Client: The target is Bm14136, from Onchocercidae, possibly a single domain of it: MLSASDQLFHLQILDFAIQYGDSIALTDLRTGDNLTFDQLRNKSYNFANNLKQLGAKKGDIVIVCLENCYQYPIIFLGSALIGCSISGIHPESTQYELEKALKLTNAKYLIVSSHNYHIAINFASQCETMLGVLHEL

My starting design is a 79-residue minibinder: SDKIKLELYDEEGKILIEELEPDENDESEASIIEKLKGNPLLAPLVIFLYMIFKYSRASSMDFLVTDPDGNKYPVKLYR

In silico complex, binder last:
């Protein structure tokens, strides 16, 4: 569960995005991918809007099964903007472990990479979980 | 228990933050703020990455944080 300080912190990042625009904020050192403050803001806002269009409400849980990637800041900020909580699962989890985690948390949204998409699609419809694939943000 | 280690470096490779202790009551944010109080533009970005890593199950994160003045700070997070 996000604390009150977590909510205020998200506002600080948005303030930077307004002030510093197309300046680079973050670079993923493993891939060389970068995010400007504008990209961080705009992509997070788009992620938040996509979740809302899927019916996400404050207090809903988004399960994330991803290795380190530059999209994590986008997912985290976008979820926080609409009051959703992030809960991570080890990226090497089996289908059984993923299903168990979804049932335990009663999460309605699952974000995976293309690496484990085939696993996730097999059970997401059976568990009434909405599947997002973070292939290309 | 899952300790989170944070290493923050300046451009010359000097360690500015070497390790954070786990904190159930959000004292890690306060520790980062205190250690970086001379650089208010850097601290929010570092705290942001720490929070992301804290709530993920990724094994490690390696980012370069660029503050609005253009200074570059490698950040390594791992368990």

How does it sit on the target?

Consultant: Every structure and outcome here is a computed prediction, with no experiment behind it. The binder's second helix lays L41, P44, L45, F48 and I52 across a hydrophobic target surface that includes F9, I13, F16, F37, P73 and F76. Its third strand pairs with the target, with backbone hydrogen bonds from binder D62, L64 and T66 to target L29, T27 and A25. The connecting loop passes target Y72, G88 and I89. This is our parent sequence unless a better design replaces it.

Client: What does T66I do in the binder's third strand?

Consultant: It gives a predicted loss. Isoleucine keeps the backbone bond to target A25 and adds contact with target I24, so the contacts don't explain the setback. T66 stays.

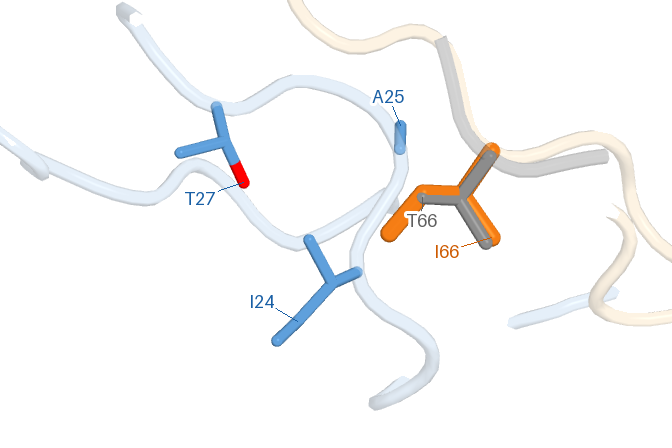
Binder T66I near target I24, A25 and T27, with the old side chain gray, the new one orange and target residues blue. Dashes in these pictures mark polar contacts in a single prediction; a bond that most other predictions lack is treated as absent in the text.

Client: And I52F, in the second helix?

Consultant: That is predicted to be strongly deleterious. Isoleucine rests against target Y72, P73 and F76, whereas phenylalanine trades F76 for target C69. Binder Y55 also loses target L2, and binder M61 loses target Y72. The ring is probably too bulky for this spot, and I52 is retained.

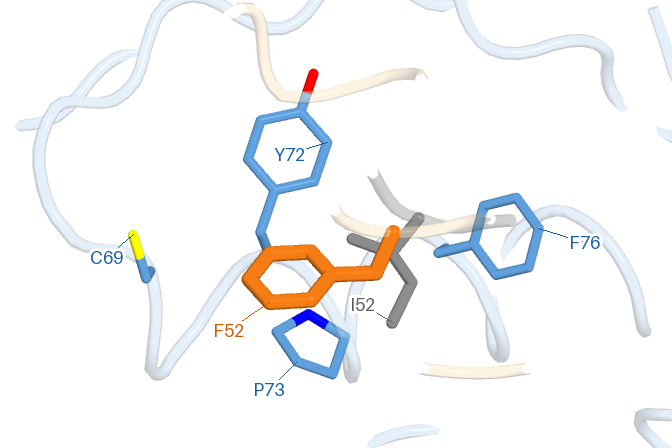
Binder I52F among target C69, Y72, P73 and F76.

Client: What about the loop substitutions D26E and R57K together?

Consultant: They are predicted to be neutral, and neither is kept. Binder position 26 has no lasting contact with either acid in place. Lysine at 57 lies along target G88 and I89, as arginine does, and also reaches target H90. Both swaps preserve charge, which may be why so little changes.

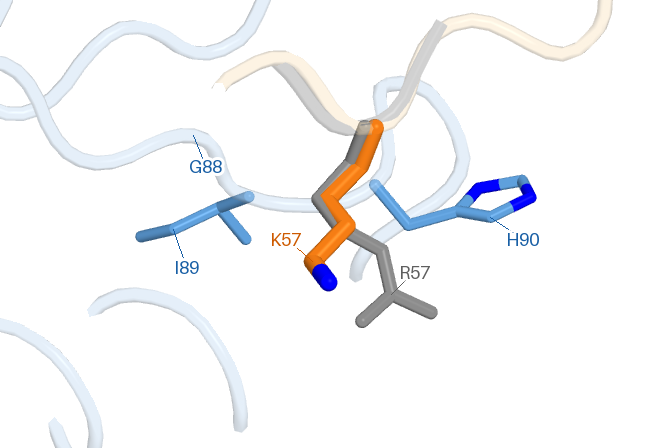
Binder R57K beside target G88, I89 and H90.

Client: Suppose R57Q is paired with I47L in the helix.

Consultant: Again the prediction is essentially unchanged, so the parent sequence stands. Glutamine covers target G88, I89 and H90, suggesting that a positive charge is unnecessary there. Leucine at 47 only grazes target F9, which isoleucine meets fully, but binder M51 picks up that ring and may compensate.

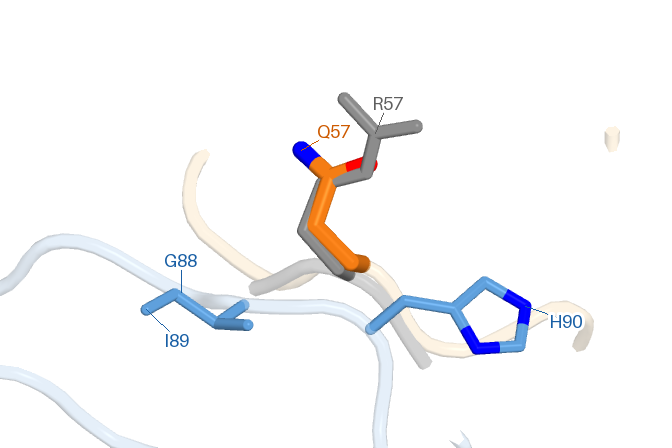
Binder R57Q with target G88, I89 and H90.

Client: How does the design with F63L in the strand fare?

Consultant: It shows a large predicted loss and is dropped. Phenylalanine spans target T27, D28 and Y70; leucine retains only D28, and binder M61 comes away from target N68. The likely lesson is that this site needs a broad aromatic face, which a smaller aliphatic side chain cannot supply.

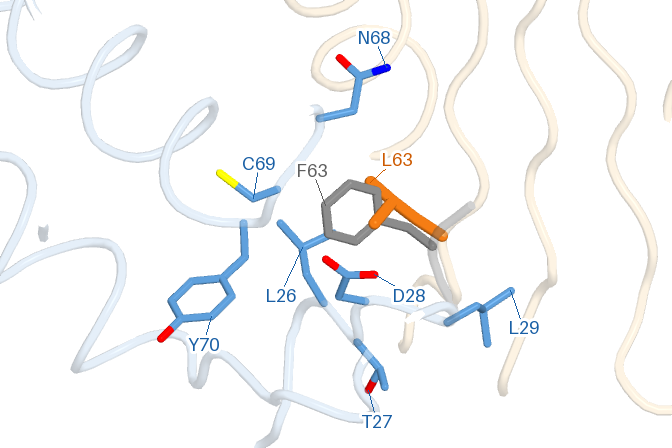
Binder F63L near target T27, D28, N68 and Y70.

Client: What happens with I47V and F48N in the helix?

Consultant: The pair is predicted to be neutral and is not adopted. Valine at 47 still meets target F9. Phenylalanine at 48 contacts target F9, I13, P73 and L77, while asparagine keeps I13 and turns to target H10, hydrogen bonding to its backbone. Giving up so much hydrophobic contact would usually be costly. The new bond may offset it, along with added contacts such as binder I33 against target F9.

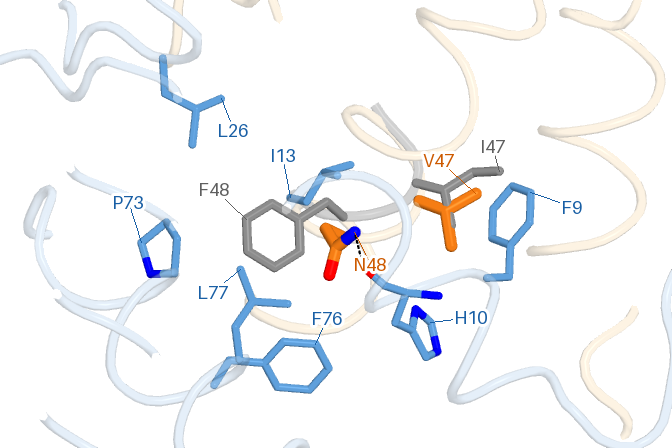
Binder F48N and I47V near target F9, H10, I13, P73 and L77.

Client: And M61Q with L64N, both in the strand?

Consultant: This design is predicted to be deleterious, so both are left behind. Glutamine at 61 keeps methionine's contact with target N68 but loses target Y72. Asparagine at 64 preserves the backbone bond to target T27 and still touches target L29. It is less hydrophobic than leucine and generally less suited to strands, which could matter, but the two effects cannot be separated.

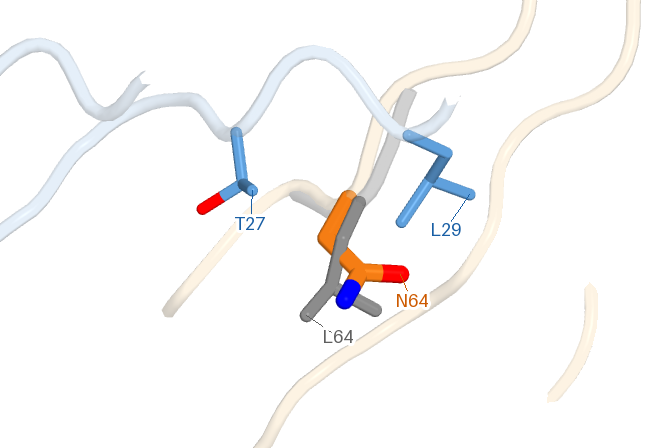
Binder L64N alongside target T27 and L29.

Client: What if the helix takes P44R and L45R?

Consultant: The predicted loss is large, and the parent sequence is unchanged. Arginine at 44 keeps target F16 but loses target F9; arginine at 45 stays against target F37 and hydrogen bonds to target S23. The whole binder shifts, and its F48 parts from target F9 and P73. Long, charged side chains probably suit this hydrophobic surface poorly, though neither can be blamed individually.

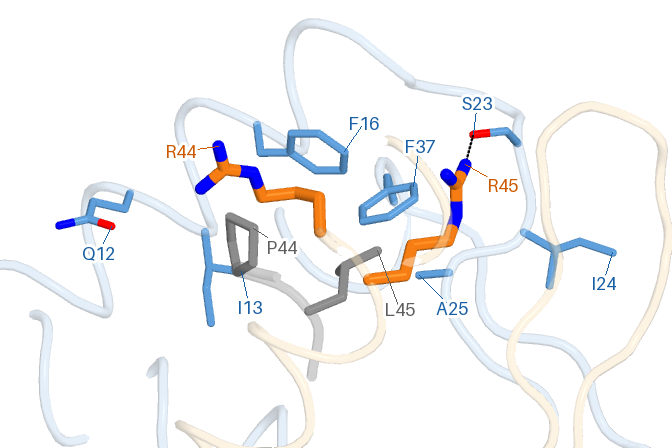
Binder L45R and P44R near target I13, F16, S23 and F37.

Client: How about L41V in the helix with F63W in the strand?

Consultant: That brings a predicted gain, and this design becomes the parent sequence. Leucine at 41 meets target F16, while valine also meets target Y20 and F37. Tryptophan at 63 keeps target T27 and D28, and exchanges target Y70 for L26 and P73. A wider ring filling this site would fit the loss seen with leucine, but either substitution could be responsible.

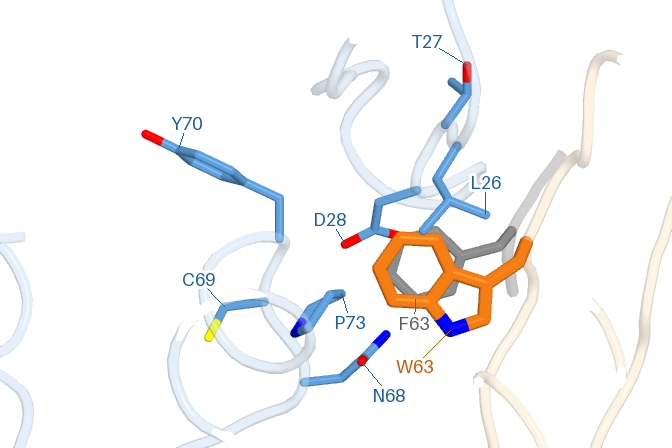
Binder F63W among target L26, T27, D28, Y70 and P73.

Client: From there, what does the loop substitution N25E do?

Consultant: It is predicted to make no real difference and is not kept. Asparagine has no persistent target contact, and glutamate puts a negative charge near target D6. Any repulsion seems too weak to matter.

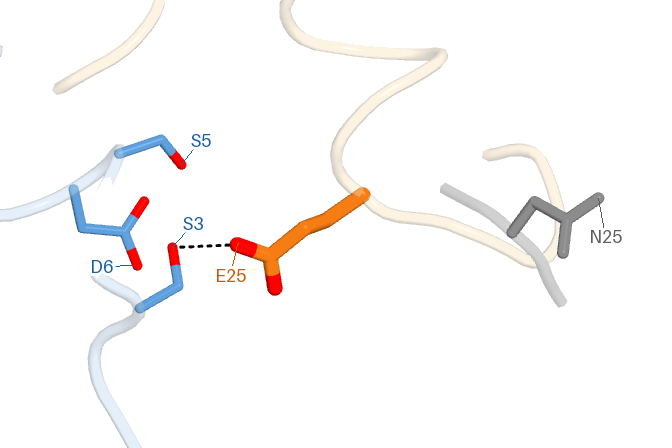
Binder N25E near target S3, S5 and D6, with the old binder overlaid on the new pose.

Client: And P40L, just before the second helix, with M61V?

Consultant: Those are predicted to be neutral, so neither carries forward. Proline at 40 only brushes target F16, and leucine is similarly marginal against target Q12 and F16. Valine at 61 maintains the contact with target N68, so methionine's length appears dispensable in this parent sequence.

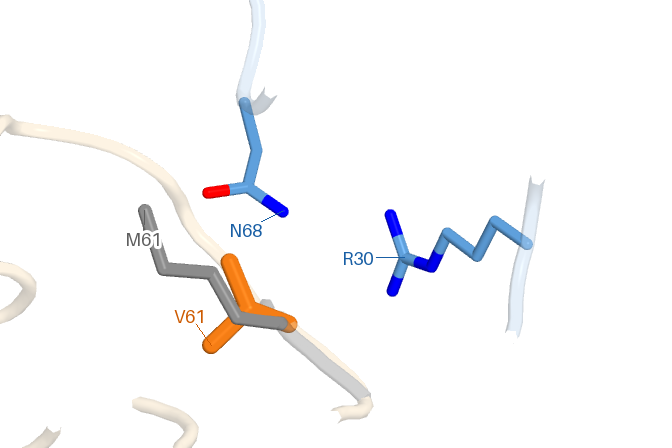
Binder M61V beside target R30 and N68.

Client: What about V41I and Y55F, at opposite ends of that helix?

Consultant: Neither a gain nor a loss is predicted, and the parent sequence stays. Isoleucine at 41 keeps target F16 and Y20 but loses F37. Phenylalanine at 55 retains both the contact with target F76 and the backbone bond to target G88, neither of which needs tyrosine's hydroxyl. Binder S60 and D62 lose a hydrogen bond and a salt bridge to target R30 without evident cost.

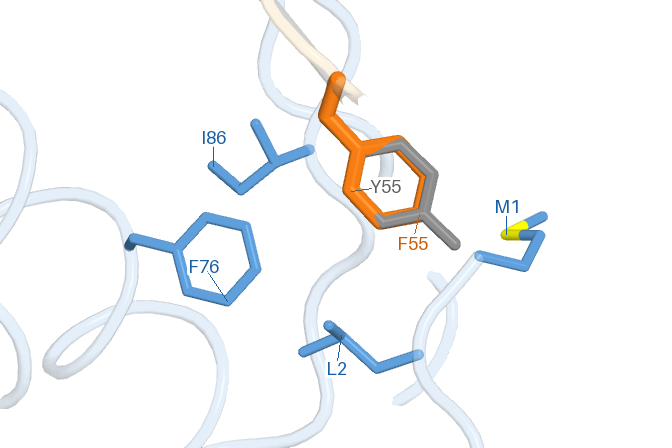
Binder Y55F near target M1, L2, F76 and I86.

Client: What if R57G removes that loop side chain altogether?

Consultant: The substitution is predicted to be neutral, and R57 remains. Arginine lies against target G88, I89 and H90, whereas glycine merely skims the area. Binder S59 gains a hydrogen bond to target H90, which may compensate. Together with the lysine and glutamine designs, this suggests that side chain 57 contributes little.

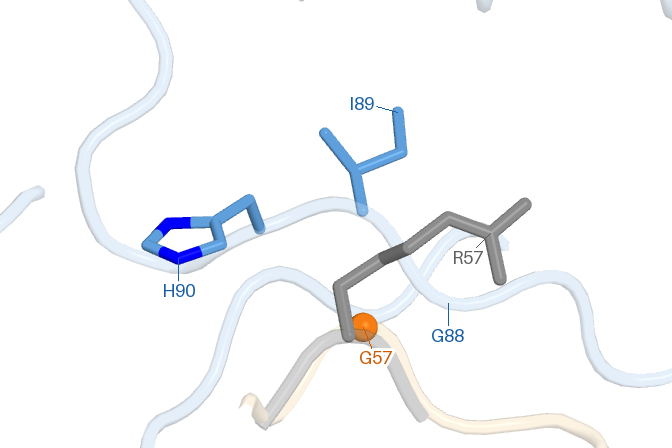
Binder R57G next to target G88, I89 and H90.

Client: How does P44V in the helix do?

Consultant: It comes out level in the predictions and is not adopted. Valine keeps proline's contact with target F16 and also meets target Q12 and I13. Meanwhile binder L45 loses target I13 and binder F48 loses target L77, so contact seems mainly to be redistributed.

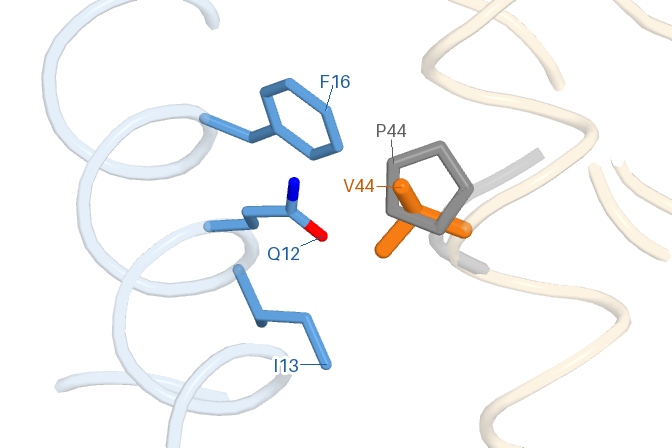
Binder P44V with target Q12, I13 and F16.

Client: And A58L, in the loop between helix and strand?

Consultant: It is predicted to be beneficial and joins the parent sequence. Alanine makes no stable target contact, but leucine reaches target E67, N68, Y72 and P91. Binder W63 also gains contact with target N68 and C69, including a hydrogen bond to N68, although binder D62 loses its salt bridge to target R30. As the only substitution, leucine earns the credit, probably by covering a patch that alanine is too short to reach.

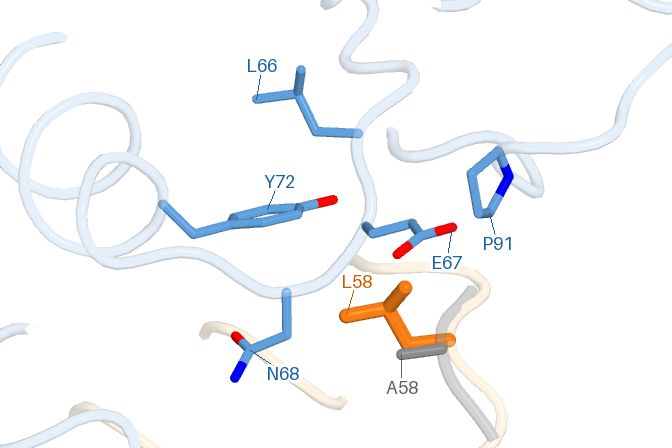
Binder A58L among target L66, E67, N68, Y72 and P91.

Client: What does F48I do in the helix?

Consultant: No appreciable change is predicted, so F48 stays. Isoleucine holds on to target I13, F76 and L77 but gives up target F9, L26, L40 and P73. Other residues may take up the slack, as binder I33 reaches target F9 and binder L45 reaches target L26. As with asparagine, the position is more tolerant than its extensive contacts suggest.

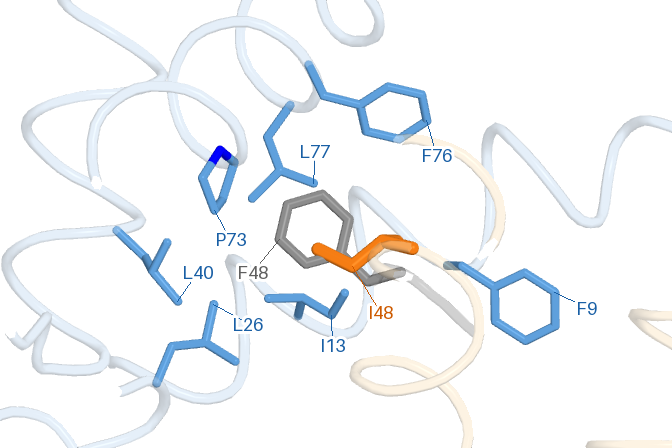
Binder F48I among target F9, I13, L26, L40, P73, F76 and L77.

Client: Which design is best overall?

Consultant: The one carrying L41V, A58L and F63W, a large predicted gain over the start, with a confidently modelled interface: SDKIKLELYDEEGKILIEELEPDENDESEASIIEKLKGNPVLAPLVIFLYMIFKYSRLSSMDWLVTDPDGNKYPVKLYR

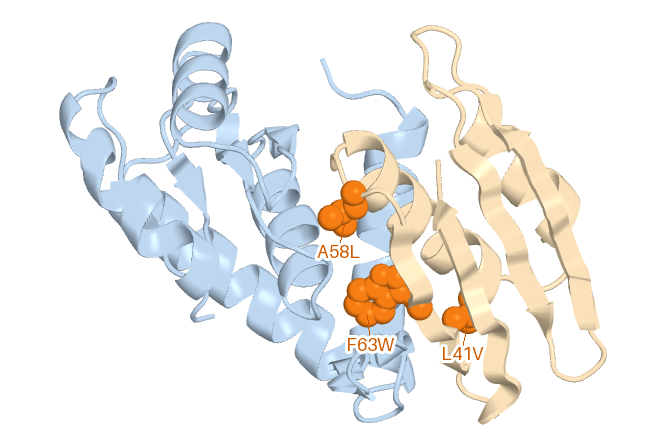
The final complex, with the target pale blue, the binder pale orange and side chains that differ from the start as orange spheres.

Client: So what does this target want from a binder?

Consultant: The predictions favor a hydrophobic helix face beside a strand that pairs through the backbone of binder positions 62, 64 and 66. They favor a large aromatic at binder 63, against target L26, T27 and D28; leucine at binder 58, reaching target Y72 and P91; and isoleucine at binder 52, against target Y72, P73 and F76. Modest nonpolar side chains suit binder 41, 44 and 45, facing target F16 and F37, though the gain with valine at 41 is inseparable from that with tryptophan at 63. Binder 47, 48 and 57 tolerate the alternatives tried.

On the binder, the predictions argue against shrinking 63 to leucine, enlarging 52 to phenylalanine, or placing arginines at both 44 and 45. Less strongly, they disfavor isoleucine at 66 and making 61 and 64 polar together.